# Fitting a minibinder to an IclR family regulator

How can a helical binder cover an uneven, nonpolar surface while accommodating the charges around it? That is the problem at this site on an IclR family transcriptional regulator from the Acinetobacter calcoaceticus/baumannii complex.

Target: MQAGAKGVRPGWGIRQLSDISSPNISHEIRPFLYSLYEKTKETVDLSTLDDGTVLFLDRFISDQDIRSVPDVGIQYPAYSMANGKSLLSKLSNDDISALYAECILERKTSSTICDFNILIGQIKDIREGGFSYDIEEHAIGSCAIGLPLITNSKMNLAISVVS

Starting minibinder, 83 residues: SRRFRRFLRFLRRVFRRLLGVDPPDPPSEDEKRQLRRRFDRVEDEIDDYDDDDEDDPRVRRRLRALKRAARALLRFLLELLLA

Folding the sequences together gives this model.
């Protein structure tokens, strides 16, 4: 997503960070993520988008959330997660629709946003300088707020705090 | 619920005060102090948000969790901007 081209104005930029590959950007963000985790004891994560799902690049998981860590192989569909919606906000509406066949959004909980037009409305709010949120949409008992990150890197990045 | 929507509108309003924050590289000590003050003010408004009207304890718990998450995210952003 390019500032000015899509009307996005909030500068959550991190211009001190290296403009190199994703392993280096994750390494540069990790101390800030750890500091946030240490001060809050909440789960915090850095993520990117991988074909409609959230790929975690780094995480610090709270003691409460450690007890509910799911089995290997769990997919994290971006439309149902705060960090995922921040990642989707960097795409055009056409690119978002291309990620989900026939705009079908699988229900994960009774709170999941399964209406594509409602999802796009939330994405529009995020593009306008808003935060993303997820109130039990991917898992009952889970609530998160996220932000897209703007760096020198071309990589699509988001940060979230899960409570 | 209508309580969540009201809280979310409040959060958007206070986060908008941070729109256009793009400090020079590097920021002066005065600019750092002004950024801290702007973020402290927003954090205080979030802390002061009154959720006592909510009778449903599950909804109240989720609203408090969102307040904590929002404050945490503001602190992260501020530390990253001042690094």

Every verdict on binding, like every structure, is computed rather than measured. Each variant mutates the incumbent, the best design so far. Mutated positions belong to the binder, and the residues they contact belong to the target.

## Asp22Val, Ala70Arg, Phe76Lys

Can binder helix 3 take two more positive charges?

Result: Predicted binding is far weaker. Phe76 lay against target Phe32, Leu36 and Ile159, a greasy patch probably unsuited to lysine. The variant cannot be placed reliably, so its contacts are unknown.

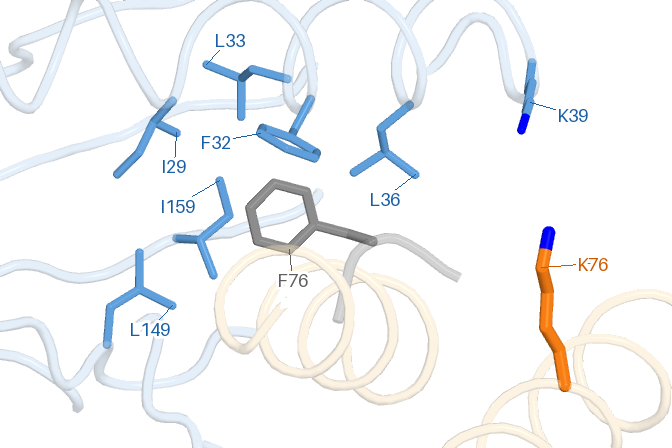
Phe76Lys overlaid on the earlier pose, with the old side chain gray, the new orange, and target residues including Phe32, Leu36 and Ile159 blue. Throughout, dashed lines are the polar contacts of just the one model drawn; the text follows the consensus of the predictions, so the two can differ.

## Leu73Phe, Leu77Ser

What if one helix 3 leucine grows and another turns polar?

Result: The variant ranks far worse, with no dependable pose. Leu73 nestled among target strand residues including Ile145, Leu147 and Ile159, where a ring may not fit. Replacing Leu77, which touched Trp12, could also contribute.

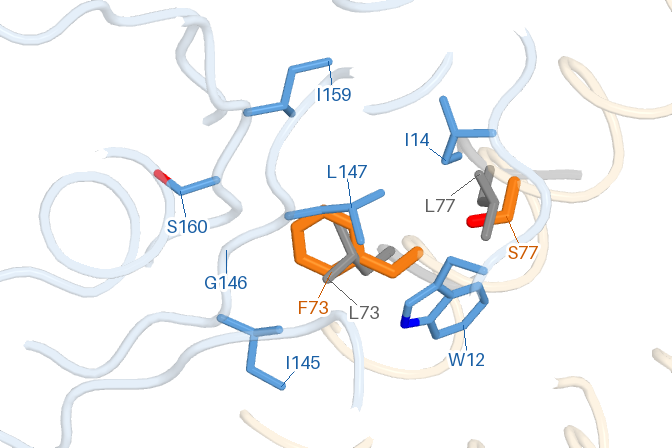
Leu73Phe and Leu77Ser with target Trp12, Ile145 and Leu147.

## Pro23Gly, Leu73Ser

Do smaller residues suit a loop and helix 3?

Result: They are predicted to diminish binding greatly, and placement is uncertain. Serine probably cannot fill leucine's nonpolar seat, while glycine may loosen the loop whose backbone bonded to target Arg15.

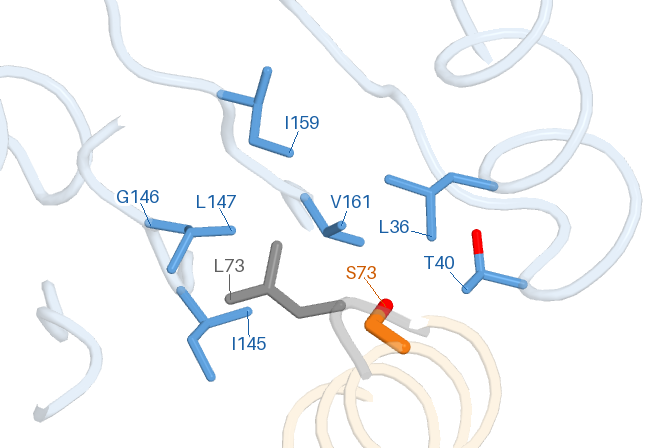
Leu73Ser with target Ile145, Leu147 and Val161.

## Phe15Tyr, Ala65Arg

What do a hydroxyl on helix 1 and a charge on helix 3 do?

Result: Predicted binding is stronger, making this the incumbent. In a shifted pose, Tyr15 keeps target Phe131 and adds Gly129, Gly130 and Leu147. Where alanine grazed Ser163, the longer Arg65 rests against it and forms a salt bridge with Glu42. Either mutation could explain the gain.

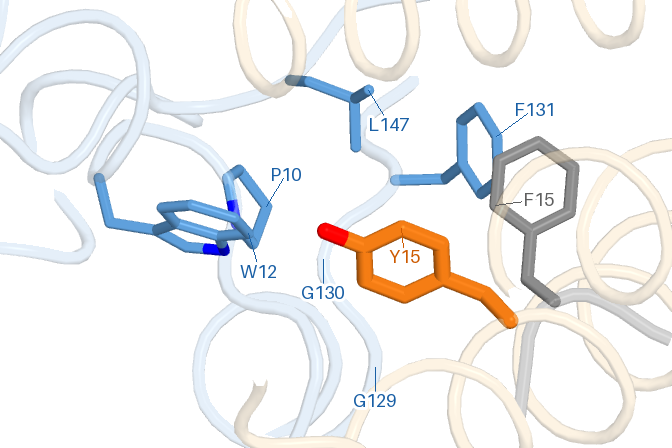
Phe15Tyr with target Gly129, Gly130, Phe131 and Leu147.

## Phe4Tyr, Ala72Pro, Leu74Phe

How does a proline fare alongside two aromatic substitutions?

Result: This ranks far worse. Positions 4 and 74 keep their partners and Pro72 meets Thr40, but salt bridges to target Asp125 and Glu42 disappear. Proline, lacking a backbone hydrogen-bond donor, may distort helix 3.

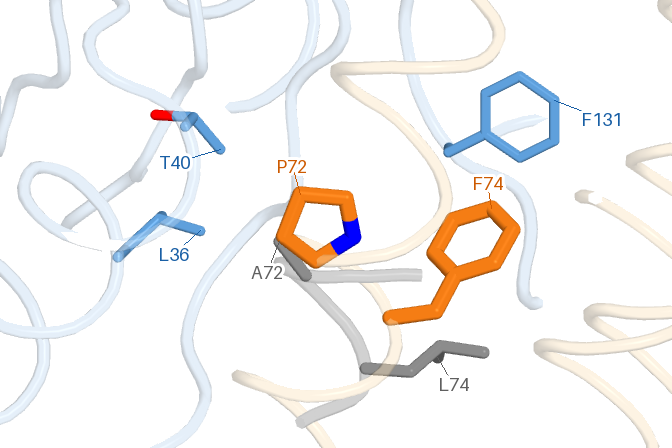
Ala72Pro and Leu74Phe with target Leu36, Thr40 and Phe131.

## Arg62Met, Leu81Met

Does methionine suit both ends of helix 3?

Result: Predicted binding is weaker. Met62 retains the contact with target Cys143, but Met81 loses leucine's hold on Val8 and Trp12, perhaps through greater flexibility.

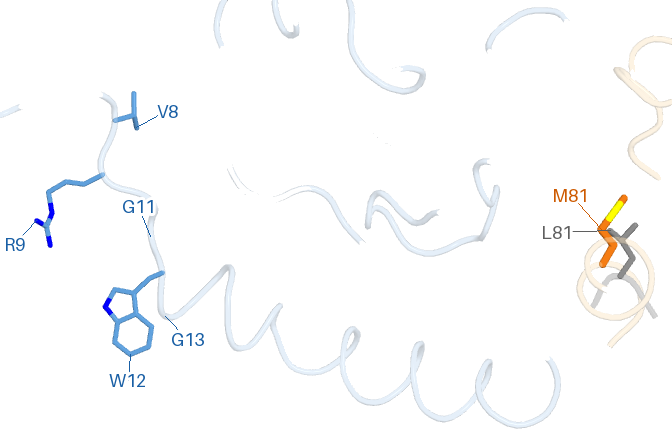
Leu81Met with target Val8 and Trp12.

## Pro24Arg, Glu79Pro, Leu80Tyr

What follows from changing a loop and the end of helix 3?

Result: The design ranks much worse. Pro79 gives up target Phe32 and the Lys39 salt bridge, while Tyr80 loses Ile14 and Phe32. These losses probably outweigh position 24, which had little contact.

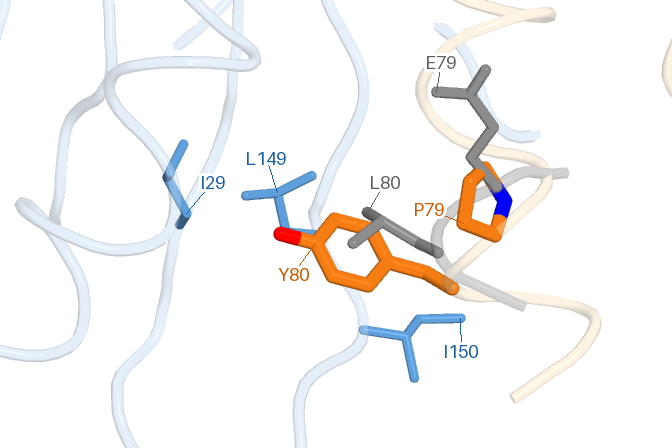
Leu80Tyr and Glu79Pro with target Ile29, Leu149 and Ile150, the old binder overlaid on the new pose.

## Leu8Lys, Arg12Tyr, Leu18Phe

Can helix 1 relocate a charge and take two rings?

Result: The mutations are predicted to diminish binding. Tyr12 only brushes target Glu128 and cannot replace arginine's salt bridge with Asp125, a likely cost. Lys8 still meets Tyr133, and position 18 stays unengaged.

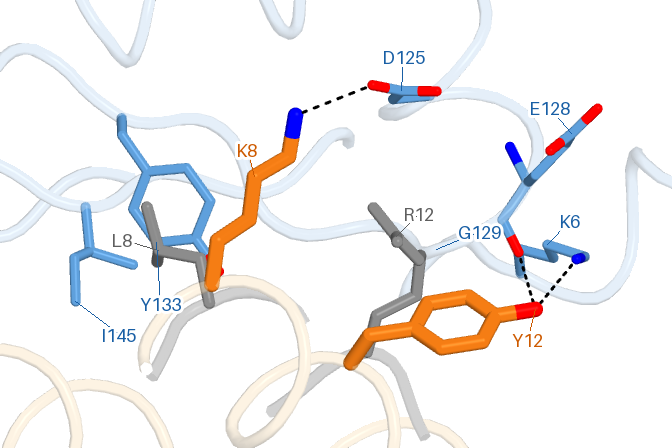
Arg12Tyr and Leu8Lys with target Asp125, Glu128 and Tyr133.

## Asp25Ala, Asp48Ala, Leu77Gln

What if two acids go and helix 3 gains an amide?

Result: This ranks better and becomes the incumbent. Leu77 touched target Leu147; Gln77 instead lies against Ile150 and hydrogen-bonds to its backbone, which leucine's side chain cannot do. That plausibly helps, though the alanines, off the interface in a loop and helix 2, also alter net charge.

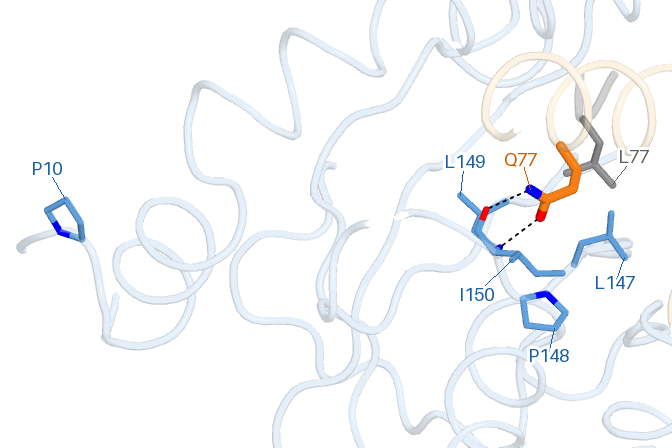
Leu77Gln with target Leu147 and Ile150.

## Ala69Val, Ala70Gln, Leu74Phe

Does more bulk suit the middle of helix 3?

Result: Predicted binding is much weaker. Val69 adds target Ile145, Gln70 bonds to Tyr133 and Phe74 keeps Phe131. However, the pose shifts and helix 1 loses hydrogen bonds to the target backbone at Glu128 and Phe131, suggesting that bulk displaces the binder.

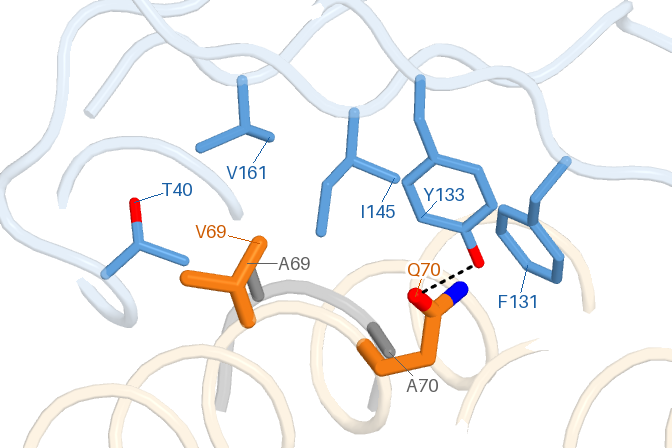
Ala69Val and Ala70Gln with target Tyr133, Ile145 and Val161.

## Phe4Leu, Arg75Glu

What comes of removing a helix 1 ring and reversing a helix 3 charge?

Result: The pair is predicted to boost binding and is kept. The pose shifts, Leu4 leaves target Tyr133 and Ile135, and position 75 still only skims Lys39. Glutamate may suit that lysine's charge, but the contacts do not clearly explain the gain.

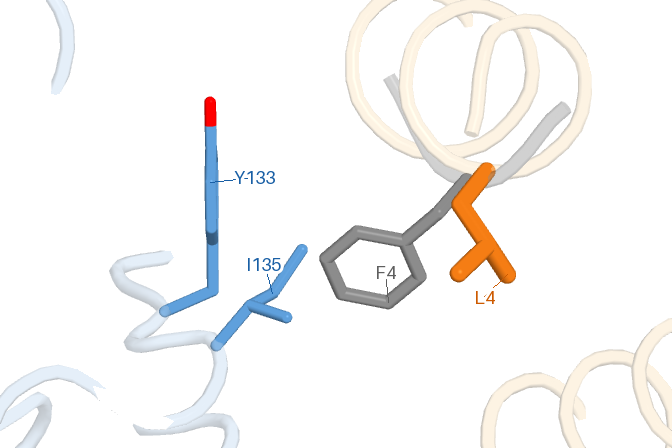
Phe4Leu with target Tyr133 and Ile135.

## Val21Thr, Leu66Phe, Leu74Val

How does redistributing bulk along helix 3 fare, with a polar loop substitution?

Result: The variant ranks better, and all three mutations carry forward. Phe66 trades target Ile145 for Cys143 and Ser163, which its broad ring may cover well. The smaller Val74 still reaches Phe131, while Thr21 has no lasting contact.

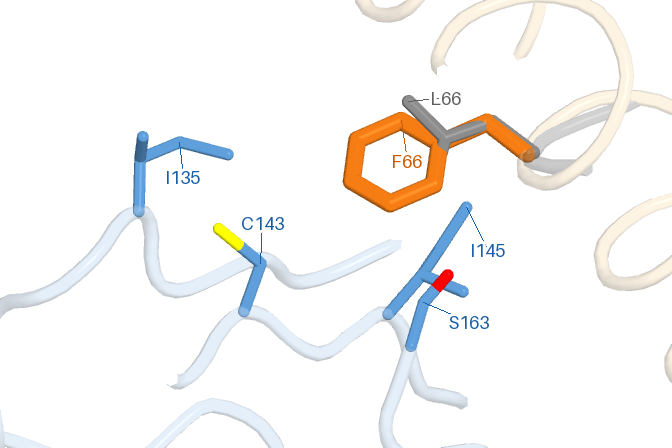
Leu66Phe with target Cys143, Ile145 and Ser163.

## Arg62Tyr, Ala69Leu, Leu81Gly

Can helix 3 accept a ring, a larger middle and a smaller end?

Result: It ranks far worse. Tyr62 bonds to target Glu136 and Leu69 spreads from Val161 onto Ile145 and Ser163, but the pose shifts and the Glu42 salt bridge breaks. Gly81 also loses Ile150. Crowding at position 69 is again a suspect.

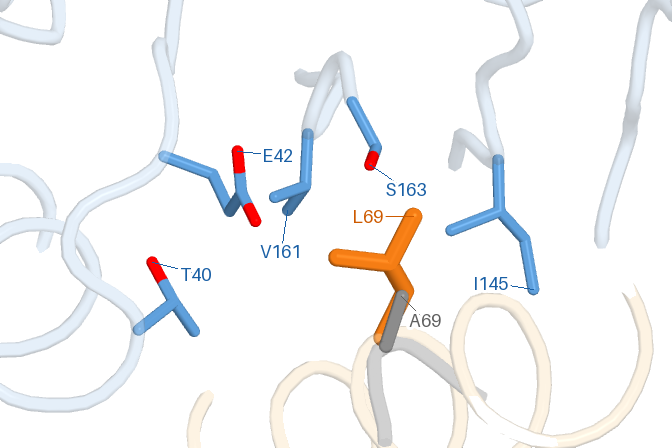
Ala69Leu with target Ile145, Val161 and Ser163.

## Leu4Arg, Arg62Asn, Arg65Val

What if helix 1 gains an arginine and helix 3 sheds two?

Result: Weaker binding is predicted. Arg4 touches target Ile135, as the incumbent's leucine now does. Asn62 loses the hydrogen bond to Ser163's backbone, and Val65 cannot pair with Glu42's charge. New salt bridges from binder Arg68 and Glu75 apparently do not compensate.

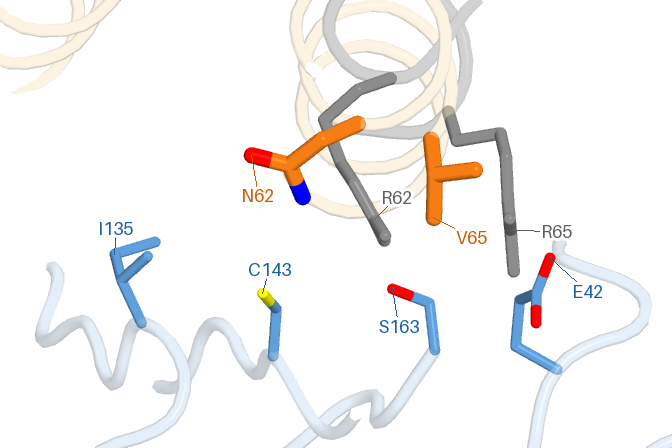
Arg65Val and Arg62Asn with target Glu42, Cys143 and Ser163.

## Leu18Lys, Asp55Pro, Leu81Ala

What does shortening position 81 do, alongside two mutations outside the interface?

Result: These are predicted to diminish binding sharply. Ala81 loses target Ile150, probably for lack of reach. Lys18 and the loop's Pro55 make no stable contact but could affect the fold.

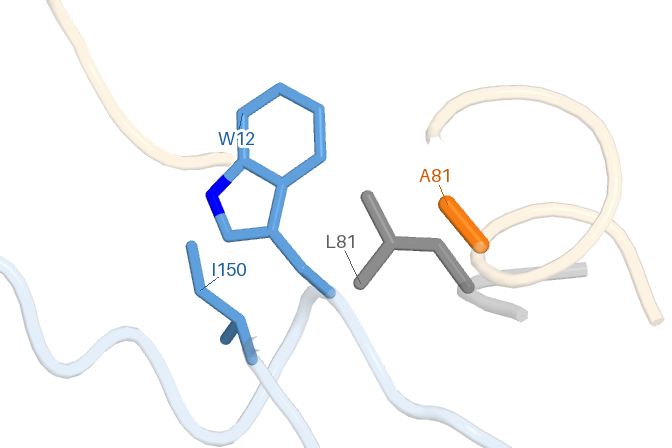
Leu81Ala with target Trp12 and Ile150.

## Phe66Tyr, Glu75Asp

How do an added hydroxyl and a shorter acid affect helix 3?

Result: Predicted binding is essentially unchanged. Tyr66 sits more loosely against target Cys143 and Ser163. Asp75 gains a salt bridge to Lys39 as binder Glu79 loses its own, possibly an even trade.

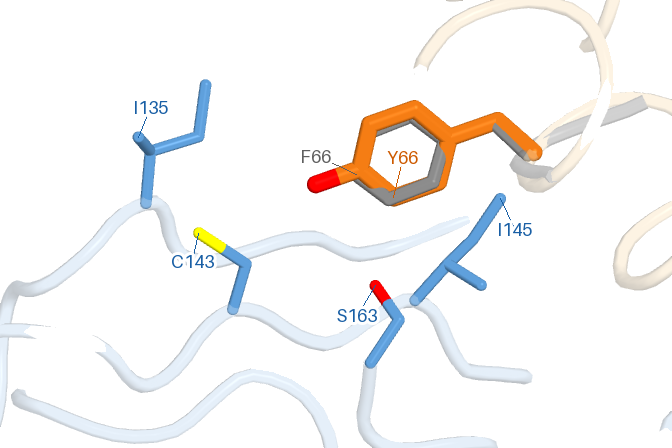
Phe66Tyr with target Ile135, Cys143 and Ser163.

## Glu43Val, Arg68Lys, Ala70Gly

What if side chains shrink on helices 2 and 3?

Result: The variant ranks about the same, so the incumbent stays. Val43 is off the interface, Lys68 settles against target Thr40, and Gly70 largely releases Phe131. A new salt bridge from binder Glu75 to Lys39 may offset that loss.

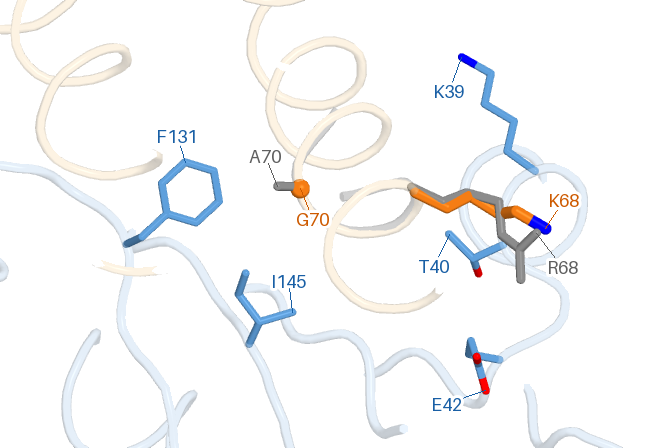
Arg68Lys and Ala70Gly with target Thr40 and Phe131.

## What the target wants

The best design is the incumbent established by Val21Thr, Leu66Phe and Leu74Val. It also carries Phe4Leu, Phe15Tyr, Asp25Ala, Asp48Ala, Ala65Arg, Arg75Glu and Leu77Gln, and ranks far better than the start, with a confidently predicted interface.

Final sequence: SRRLRRFLRFLRRVYRRLLGTDPPAPPSEDEKRQLRRRFDRVEDEIDAYDDDDEDDPRVRRRLRRFKRAARALVEFQLELLLA

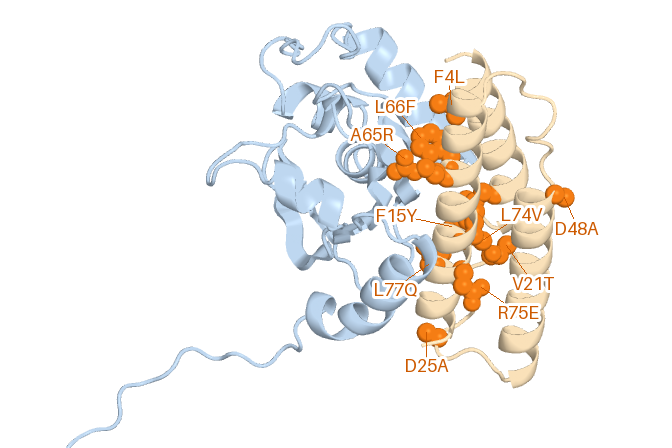
The final complex, with the target pale blue, the binder pale orange and mutated side chains as orange spheres.

Because mutations came in groups, individual preferences are inferences. The predictions favor a nonpolar face on helix 3: Leu73 against the target's strands, Phe76 and Leu80 against Phe32, Leu81 against Ile150, and an aromatic residue at 66. Binder Tyr15 and Val74 cover target Phe131.

Around that core, they favor polar side chains that reach specific target partners: Arg12 to Asp125, Arg65 to Glu42, an acid near Lys39, and Arg62 and Gln77 to the backbones of Ser163 and Ile150, respectively.

They disfavor proline within helix 3, enlarging Ala69, phenylalanine at 73 or 74, polar replacements at 73 or 76, and trimming Leu81. Extra local contacts appear to be a poor bargain when they cost established hydrogen bonds and salt bridges.